# Fitting a nanobody to a Tnp1/En/Spm transposase

How can a binder grip oily and aromatic side chains when charged groups lie among them? This site mixes exposed nonpolar residues with histidines, acids and an arginine, spread mostly over loops and strands. Covering the nonpolar surface can favor binding, but a polar group stripped of water needs a new partner.

The target is a Tnp1/En/Spm transposase from flowering plants (Mesangiospermae), possibly just one domain of it: MGREVTISKLAFLQSRDKHVLQLEEQHTDMRSRIKHLESLVHKLIGHHESVNKNSKKKCNLLDFSGSGKIVAEGHWSSSDPVELVHFVPLGLNATRVWVDIPRVPNASLWMPTSELHCIEDAIGTTIAWPSDKVVML

The starting binder is a 119-residue nanobody: QVKLEESGGGLVQAGRSLRLSCAASEHFSSFLLMGWFRQAPGKERESVAVINIIRSSTSYADSVKGRFTISRDNAKKTLYLQMNSLKPEDTAVYYCAAETLSPDSKTSWGQGTQVTVSS

Here is the predicted structure of the unmutated complex.
């Protein structure tokens, strides 16, 4: 058996071992994500039941440009000016709201980040909104 | 309570590299945003790099673009900051931060790790 055949076999085995290791790492990561998603789904079911019991905090978000258009439906969360939203203090005249349903998905956020810039980006998260553009239901 | 612990800081010559680590007590799917901030003596804390966990999108301060890279390992619950081509101006205490994904959103901070870049 020649040296080139032996080197070719070693290269093949090393490549296979690398692929197996890569697949094992991916599998471990996916299992962790699935387990955490299952836990999150359980928490969301409980959150949904809690929100239904306390639906007094339901609100509409109006376009901050003054058009009067409803851009999203959500839930009031806080008006405490020292609480952080996306690492920035909420401040006075601002409300932290949880976004449930987009009405105008491409409407701009009032306080965008480079990662979050329209209503569609904010579904299922909290954002800061001008308090006079949050209409309680 | 979310706990964050930074490591990897130290003294390093200008032009060299460091990698910071931030170990989180919870899976990253509990968070909307994670990030690295820094505060130099006599200056206000500033954002360095932020990652949106859901979208996997990143953003960087202009002063570090092209030199710093934020990344994560979900299985290890660890956030990283790879800092290349370090400059004396990068000298600061670096903090890890996370914003929880919930209606009662909370921001958690680490204790910080010192990075000192000598000329």
């Amino acid at each position: 058996m020649g040296r080139e055949v032996t080197i070719s076999k070693l290269a093949f085995l090393q490549s296979r071992d690398k692929h197996v290791l890569q697949l094992e790492e991916q599998h471990t990561d996916m299992r962790s994500r699935i387990k955490h998603l299952e836990s999150l789904v359980h928490k969301l079911i409980g959150h949904h039941e809690s929100v239904n019991k306390n639906s007094k905090k339901k609100c509409n978000l109006l376009d901050f440009s003054g058009s009067g258009k409803i851009v999203a439906e959500g839930h009031w969360s806080s008006s405490d000016p020292v609480e952080l939203v996306h690492f920035v203090p909420l401040g006075l005249n601002a409300t932290r709201v949880w976004v449930d349903i987009p009405r105008v998905p491409n409407a701009s956020l009032w306080m965008p980040t480079s990662e979050l810039h329209c209503i569609e980006d904010a579904i299922g998260t909290t954002i800061a909104w001008p308090s006079d553009k949050v209409v309680m239901l | 309570q979310v706990k964050l612990e930074e490591s990897g800081g130290g003294l390093v010559q200008a032009g060299r590299s460091l990698r910071l680590s931030c170990a989180a007590s919870e899976h990253f799917s509990s968070f909307l945003l994670m990030g690295w901030f820094r505060q130099a003596p006599g200056k206000e804390r500033e954002s360095v790099a932020v990652i949106n966990i859901i979208r996997s999108s990143t953003s960087y301060a202009d002063s570090v673009k092209g030199r710093f890279t934020i990344s994560r390992d979900n299985a290890k619950k660890t956030l990283y900051l790879q800092m290349n081509s370090l400059k004396p101006e990068d000298t600061a205490v670096y903090y890890c931060a996370a914003e929880t994904l919930s209606p009662d959103s909370k921001t958690s901070w680490g204790q910080g790790t010192q990075v000192t870049v000598s000329s």

All structures and binding outcomes here are computed predictions, not measurements. Numbering runs sequentially along each chain and follows no antibody scheme. Edits are always in the binder, and each variant is made from and compared with the current lead, initially the starting nanobody.

## 1. R55L/E99S

What happens when two charged residues become neutral? In CDR2, R55 forms a salt bridge with target D121. In CDR3, E99 lies against target H86 and F87 and hydrogen-bonds to the H86 backbone.

Result: Predicted affinity decreases sharply, and the edits are dropped. No reliable binding pose emerges. Leucine cannot form the salt bridge and serine has less reach than glutamate, so either edit could be responsible.

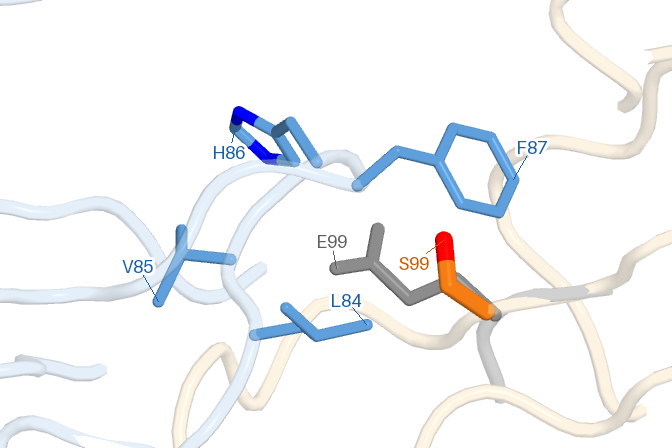
E99S near target H86 and F87, with the variant laid onto the earlier pose; in close-ups the old side chain is gray, the new one orange and target residues blue. Each close-up shows one of several predicted models, with close polar atoms joined by dashes; the description keeps to bonds found in a majority of the models.

## 2. D104Q/S105Y

How does CDR3 respond to an amide and an aromatic ring? D104 only grazes target R96, while S105 hydrogen-bonds to R96 through its backbone and touches target T126.

Result: Predicted binding is greatly reduced, so the current lead stays. The variant has no dependable placement. Lost charge near R96 and crowding by tyrosine are both plausible causes.

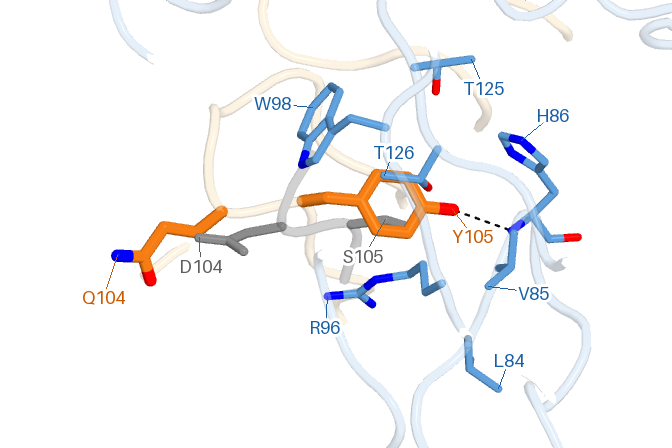
D104Q/S105Y near target R96, W98 and T126.

## 3. L33Y

What does tyrosine do at position 33 of CDR1? The existing leucine rests against target H86 and F87.

Result: A large decrease in predicted affinity rules this variant out. Y33 keeps both contacts and hydrogen-bonds to target H86 and E115, but the pose shifts. Binder S29, N52 and R55 lose interactions with target H36, E115 and D121, respectively. In this setting, fitting the ring may cost more than it earns.

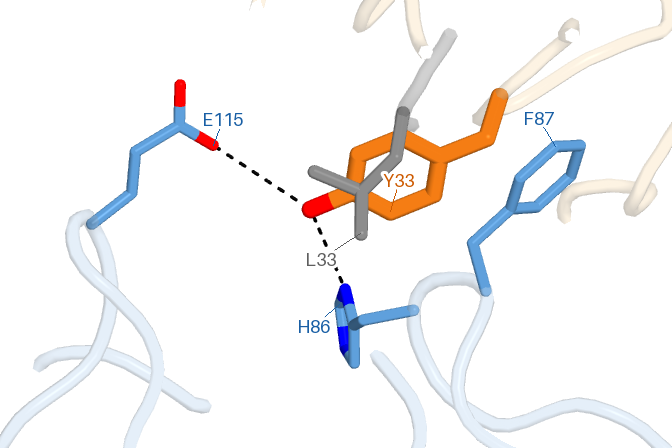
L33Y beside target H86, F87 and E115.

## 4. S105H

How does histidine compare with serine at 105? S105 touches target T126 and makes a backbone hydrogen bond to target R96.

Result: Predicted binding is strongly reduced, and serine stays. The histidine contacts target V85, R96 and T126 and hydrogen-bonds to T126 and the H86 backbone. However, the backbone bond to R96 disappears, as do contacts from binder H27 and S29 to target H36. The larger side chain may disturb how the binder sits.

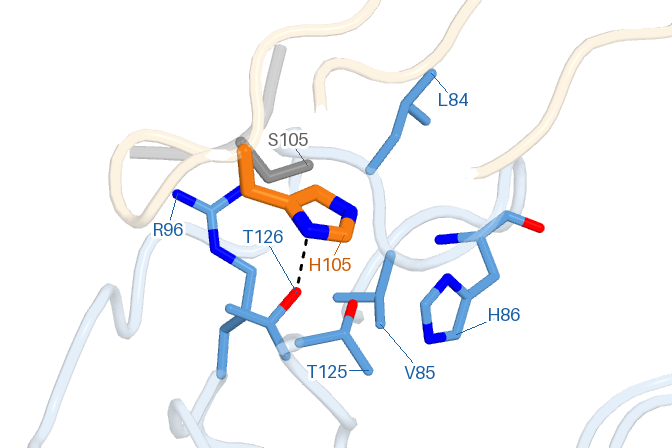
S105H among target V85, H86, R96 and T126.

## 5. P103L

What follows when a CDR3 proline becomes leucine? P103 leans on target H47 and W98, and its backbone hydrogen-bonds to target S77.

Result: Predicted affinity increases, making this the current lead. L103 keeps the backbone bond and sits against S77 and W98. Neighboring binder D104 gains a salt bridge to target R96, although some contacts with target H36 and D121 lapse. The benefit may come from this particular loop settling differently, more than from leucine itself.

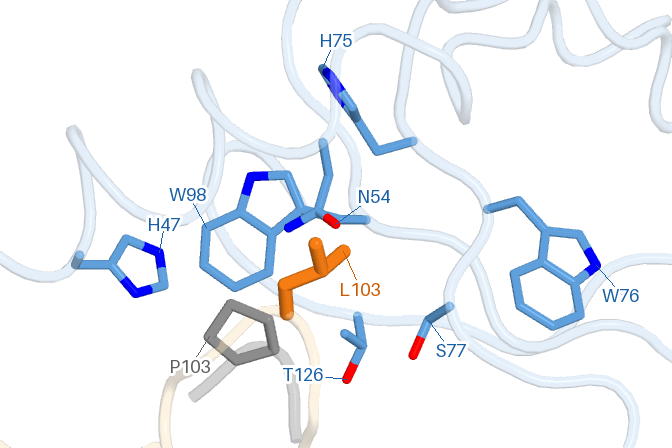
P103L near target H47, S77 and W98.

## 6. H27N/E99M

What is the effect of asparagine at 27 and methionine at 99? H27 in CDR1 just brushes target H36. E99 contacts target H86 and F87, with a hydrogen bond to the H86 backbone.

Result: Predicted affinity decreases steeply, and neither edit is kept. No credible pose is found. Methionine has glutamate's reach but is a poor hydrogen-bond partner. Both variants lacking E99 fare badly, suggesting that it matters, though each carries a second edit.

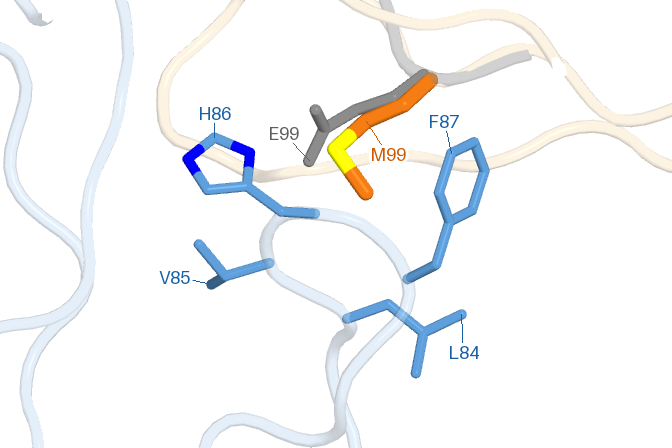
E99M beside target H86 and F87, with the variant laid onto the earlier pose.

## 7. L33Y/S105P

How do tyrosine at 33 and proline at 105 behave together? L33 contacts target H86 and F87, and S105 has its backbone bond to target R96.

Result: Predicted binding is improved, and the pair joins L103 in the current lead. Y33 covers H86 and F87, while P105 nestles against target R96 and T126. Proline restricts the backbone and may hold CDR3 in a suitable shape. L33Y alone was unfavorable in the starting nanobody, so its effect may depend on CDR3, but neither edit can be credited separately.

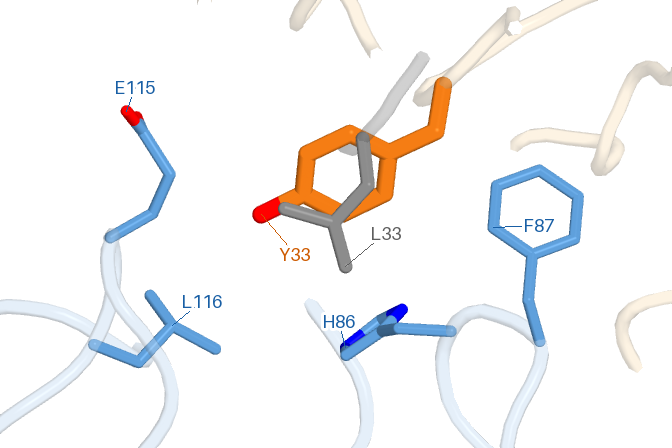
L33Y with target H86, F87, E115 and L116.

## 8. I54M/L103N

What about methionine in CDR2 and a polar side chain at 103? I54 skims target L37, L40 and L44. L103 contacts target H47, V51, H75 and W98, with a backbone bond to S77.

Result: Predicted binding is essentially unchanged, and the current lead stands. M54 meets target L44, while N103 hydrogen-bonds to H47 and, through its backbone, to S77 and W98. These gains may offset lost nonpolar contact at binder positions 103 and 105.

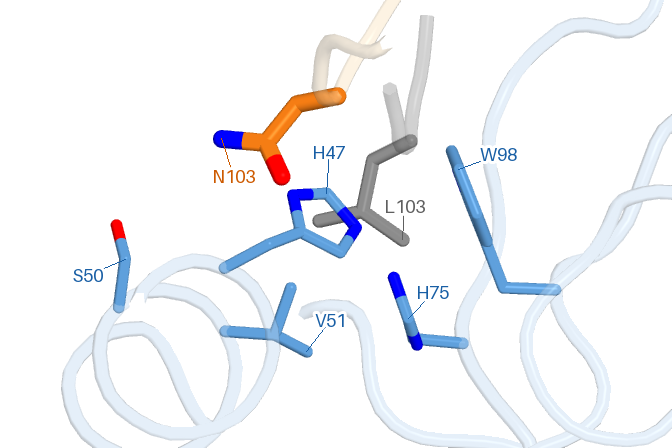
L103N near target H47, V51, H75 and W98.

## 9. S30D/Y33D

What do two acids do in CDR1? S30 hydrogen-bonds to target K43, and Y33 lies on target H86 and F87.

Result: Predicted binding is reduced by a wide margin, so both edits are discarded. D30 forms a salt bridge with K43, and D33 hydrogen-bonds to H86 and touches F87. Binder E99, though, loses contact and a hydrogen bond with H86. An acid at 33 may compete with E99 and be costly to bury beside F87.

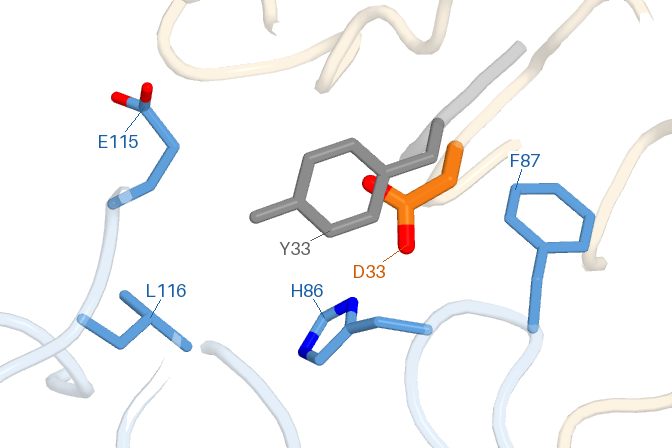
Y33D near target H86, F87 and E115.

## 10. S30W/P105Y

How do aromatic side chains fare at 30 and 105? S30 hydrogen-bonds to target K43, while P105 rests on target R96 and T126.

Result: Predicted affinity decreases heavily, leaving the current lead in place. The pose is too uncertain to interpret. Either ring could crowd the interface, although the earlier histidine and tyrosine variants also suggest that 105 dislikes bulk.

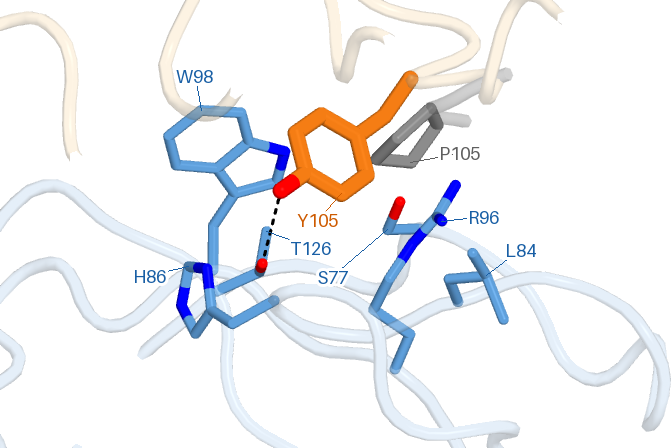
P105Y near target R96, W98 and T126.

## 11. Y33F/T58V

What changes when two hydroxyl groups go? Y33 contacts target H86 and F87, while T58 in CDR2 has no consistent target partner.

Result: Predicted binding is reduced, and the edits are not retained. F33 keeps both contacts and V58 remains without a partner, but binder S30 loses its hydrogen bond to target K43. The contacts at the edited positions do not explain the decline.

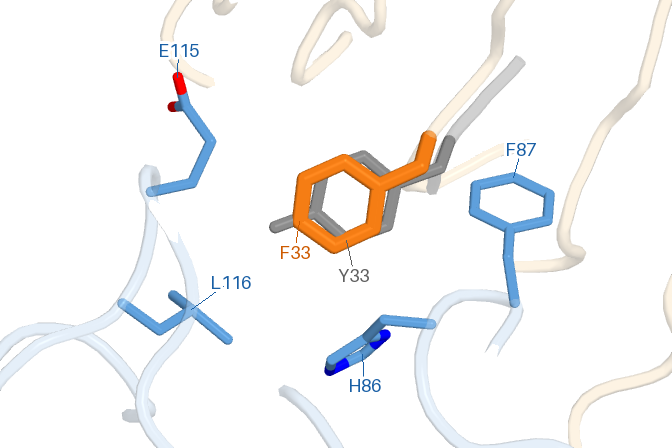
Y33F beside target H86, F87 and E115.

## 12. L103P

What does restoring proline at 103 do? L103 touches target H47, V51, H75 and W98 and bonds to S77 through its backbone.

Result: Predicted affinity holds about steady, and leucine remains. Proline preserves these interactions except the one with H75. The earlier advantage of leucine thus seems to depend on context, and it is no longer evident with Y33 and P105 present.

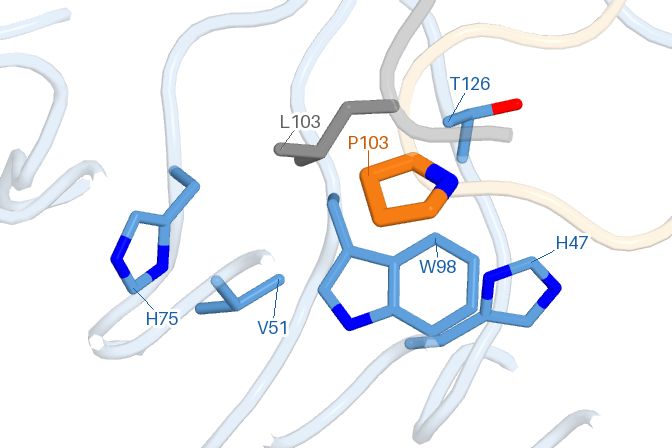
L103P among target H47, V51, H75 and W98.

## 13. L32A/L103K

How do a smaller residue at 32 and a positive charge at 103 fare? L32 in CDR1 only glances off target H86 and T125. L103 contacts target H47, V51, H75 and W98 and has the backbone bond to S77.

Result: Predicted affinity increases, and this becomes the current lead. A32 makes no lasting contact. K103 retains H75, W98 and S77 as partners and adds a salt bridge to target D100. Lysine plausibly suits this spot because its carbon chain can lie along aromatic rings while its tip reaches the acid, though L32A may also contribute.

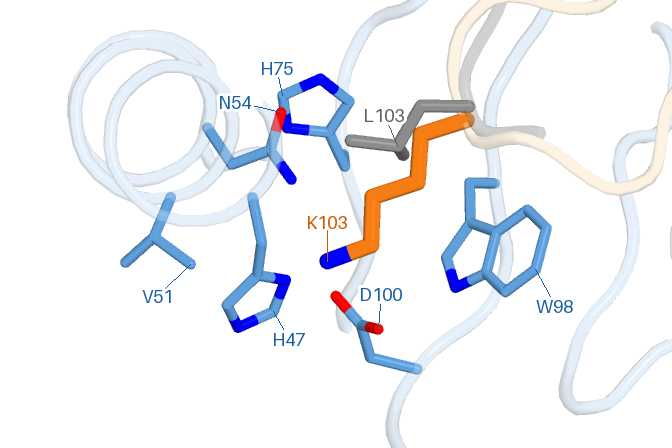
L103K near target H75, W98 and D100.

## 14. Y33N

What does a small amide offer at 33? In the current lead, Y33 contacts target H86, F87 and E115 and hydrogen-bonds to E115.

Result: With this single edit, predicted binding is reduced, so tyrosine stays. N33 hydrogen-bonds to H86 and touches F87 but no longer reaches E115, and binder K103 loses its salt bridge to target D100. Asparagine is probably too short to span this patch.

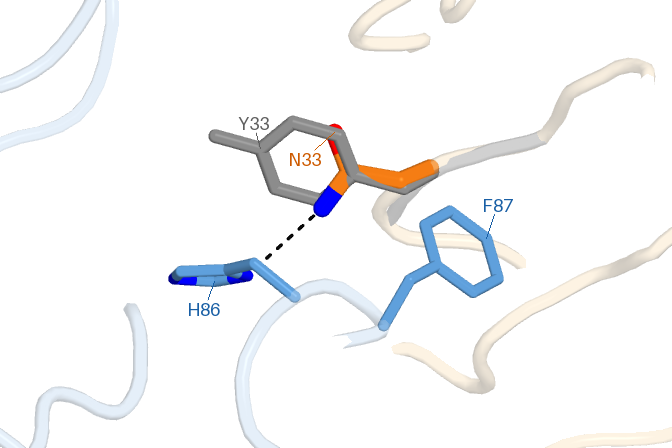
Y33N near target H86 and F87, with the old binder laid onto the new pose.

## 15. Y33L/K103W

What if both positions become more hydrophobic? Y33 spans target H86, F87 and E115. K103 contacts target H75 and W98, bonds to S77 and pairs with D100.

Result: Predicted affinity decreases markedly, and the variant is set aside. L33 keeps H86 and F87, and W103 keeps W98 and the S77 bond. The interactions with H75, E115 and D100 vanish, so losing the partners of both target acids is a likely cause.

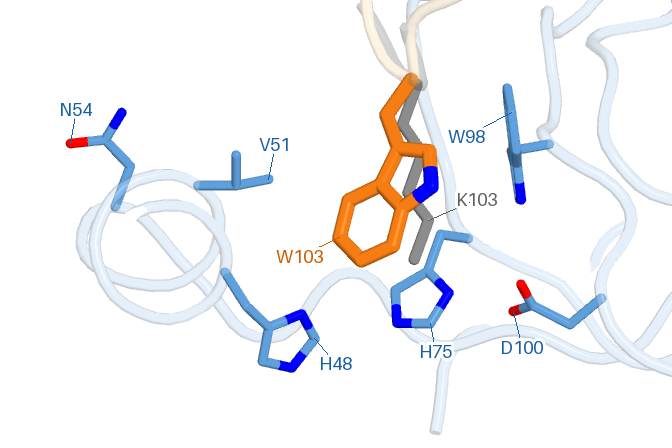
K103W near target H75, W98 and D100.

## 16. K103P/P105G

How does CDR3 respond to proline at 103 and glycine at 105? K103 engages target H75, S77, W98 and D100, while P105 contacts target R96 and T126.

Result: Predicted binding is reduced, and the current lead is kept. P103 touches target H47, V51 and W98 and keeps the S77 bond, but cannot pair with D100. G105 makes only faint contact, and binder D104 loses its salt bridge to R96. Lost charge pairing and a looser loop may both contribute.

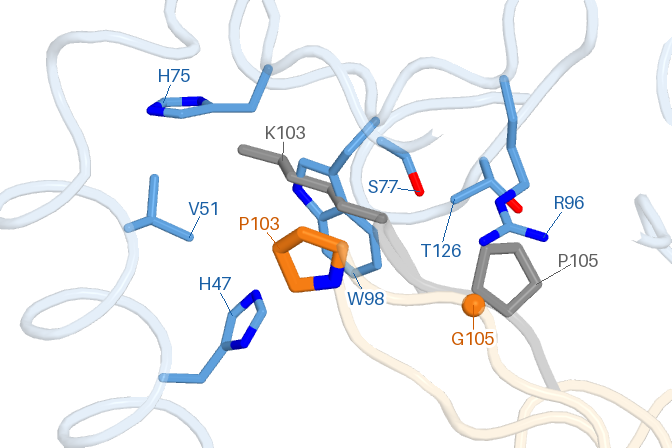
K103P/P105G near target S77, R96, W98 and T126.

## What does this target want from a binder?

The best design is variant 13, carrying L32A/L33Y/P103K/S105P. It has a confidently modelled interface and much higher predicted affinity than the starting nanobody.

Its sequence is: QVKLEESGGGLVQAGRSLRLSCAASEHFSSFAYMGWFRQAPGKERESVAVINIIRSSTSYADSVKGRFTISRDNAKKTLYLQMNSLKPEDTAVYYCAAETLSKDPKTSWGQGTQVTVSS

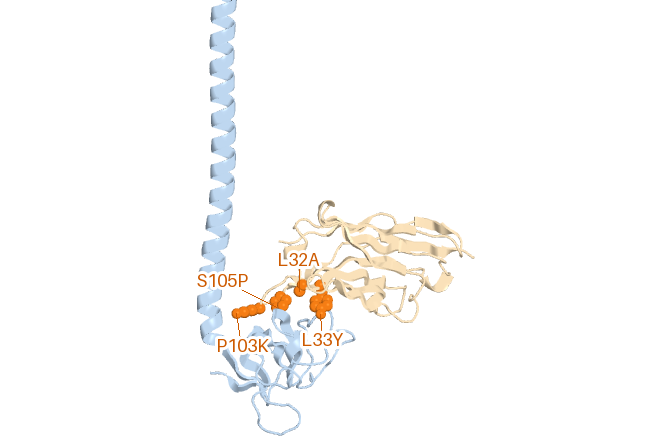
The whole final complex, with the target pale blue, the binder pale orange and side chains that differ from the start as orange spheres.

The predictions favor a binder that surrounds target F87, here with Y33, F37, V50, A97, E99 and T107. Glutamate at 99 hydrogen-bonds to neighboring target H86. Alongside the final CDR3, tyrosine suits 33, covering H86 and F87 while joining binder N52 and S57 in hydrogen bonding to target E115.

In CDR3, the favored arrangement has L101 and K103 against target W98, lysine's charge at target D100, and the backbone of 103 bonded to target S77. Binder D104 pairs with target R96 despite the nearby like charge of target E83, and a compact proline at 105 fits against target R96 and T126.

The predictions discourage aromatic bulk at 105, short polar residues at 33, replacing E99, and giving up the partners of target D100 and E115, although much of this evidence comes from paired edits. A new hydrogen bond or salt bridge appears useful only when the rest of the interface can accommodate it.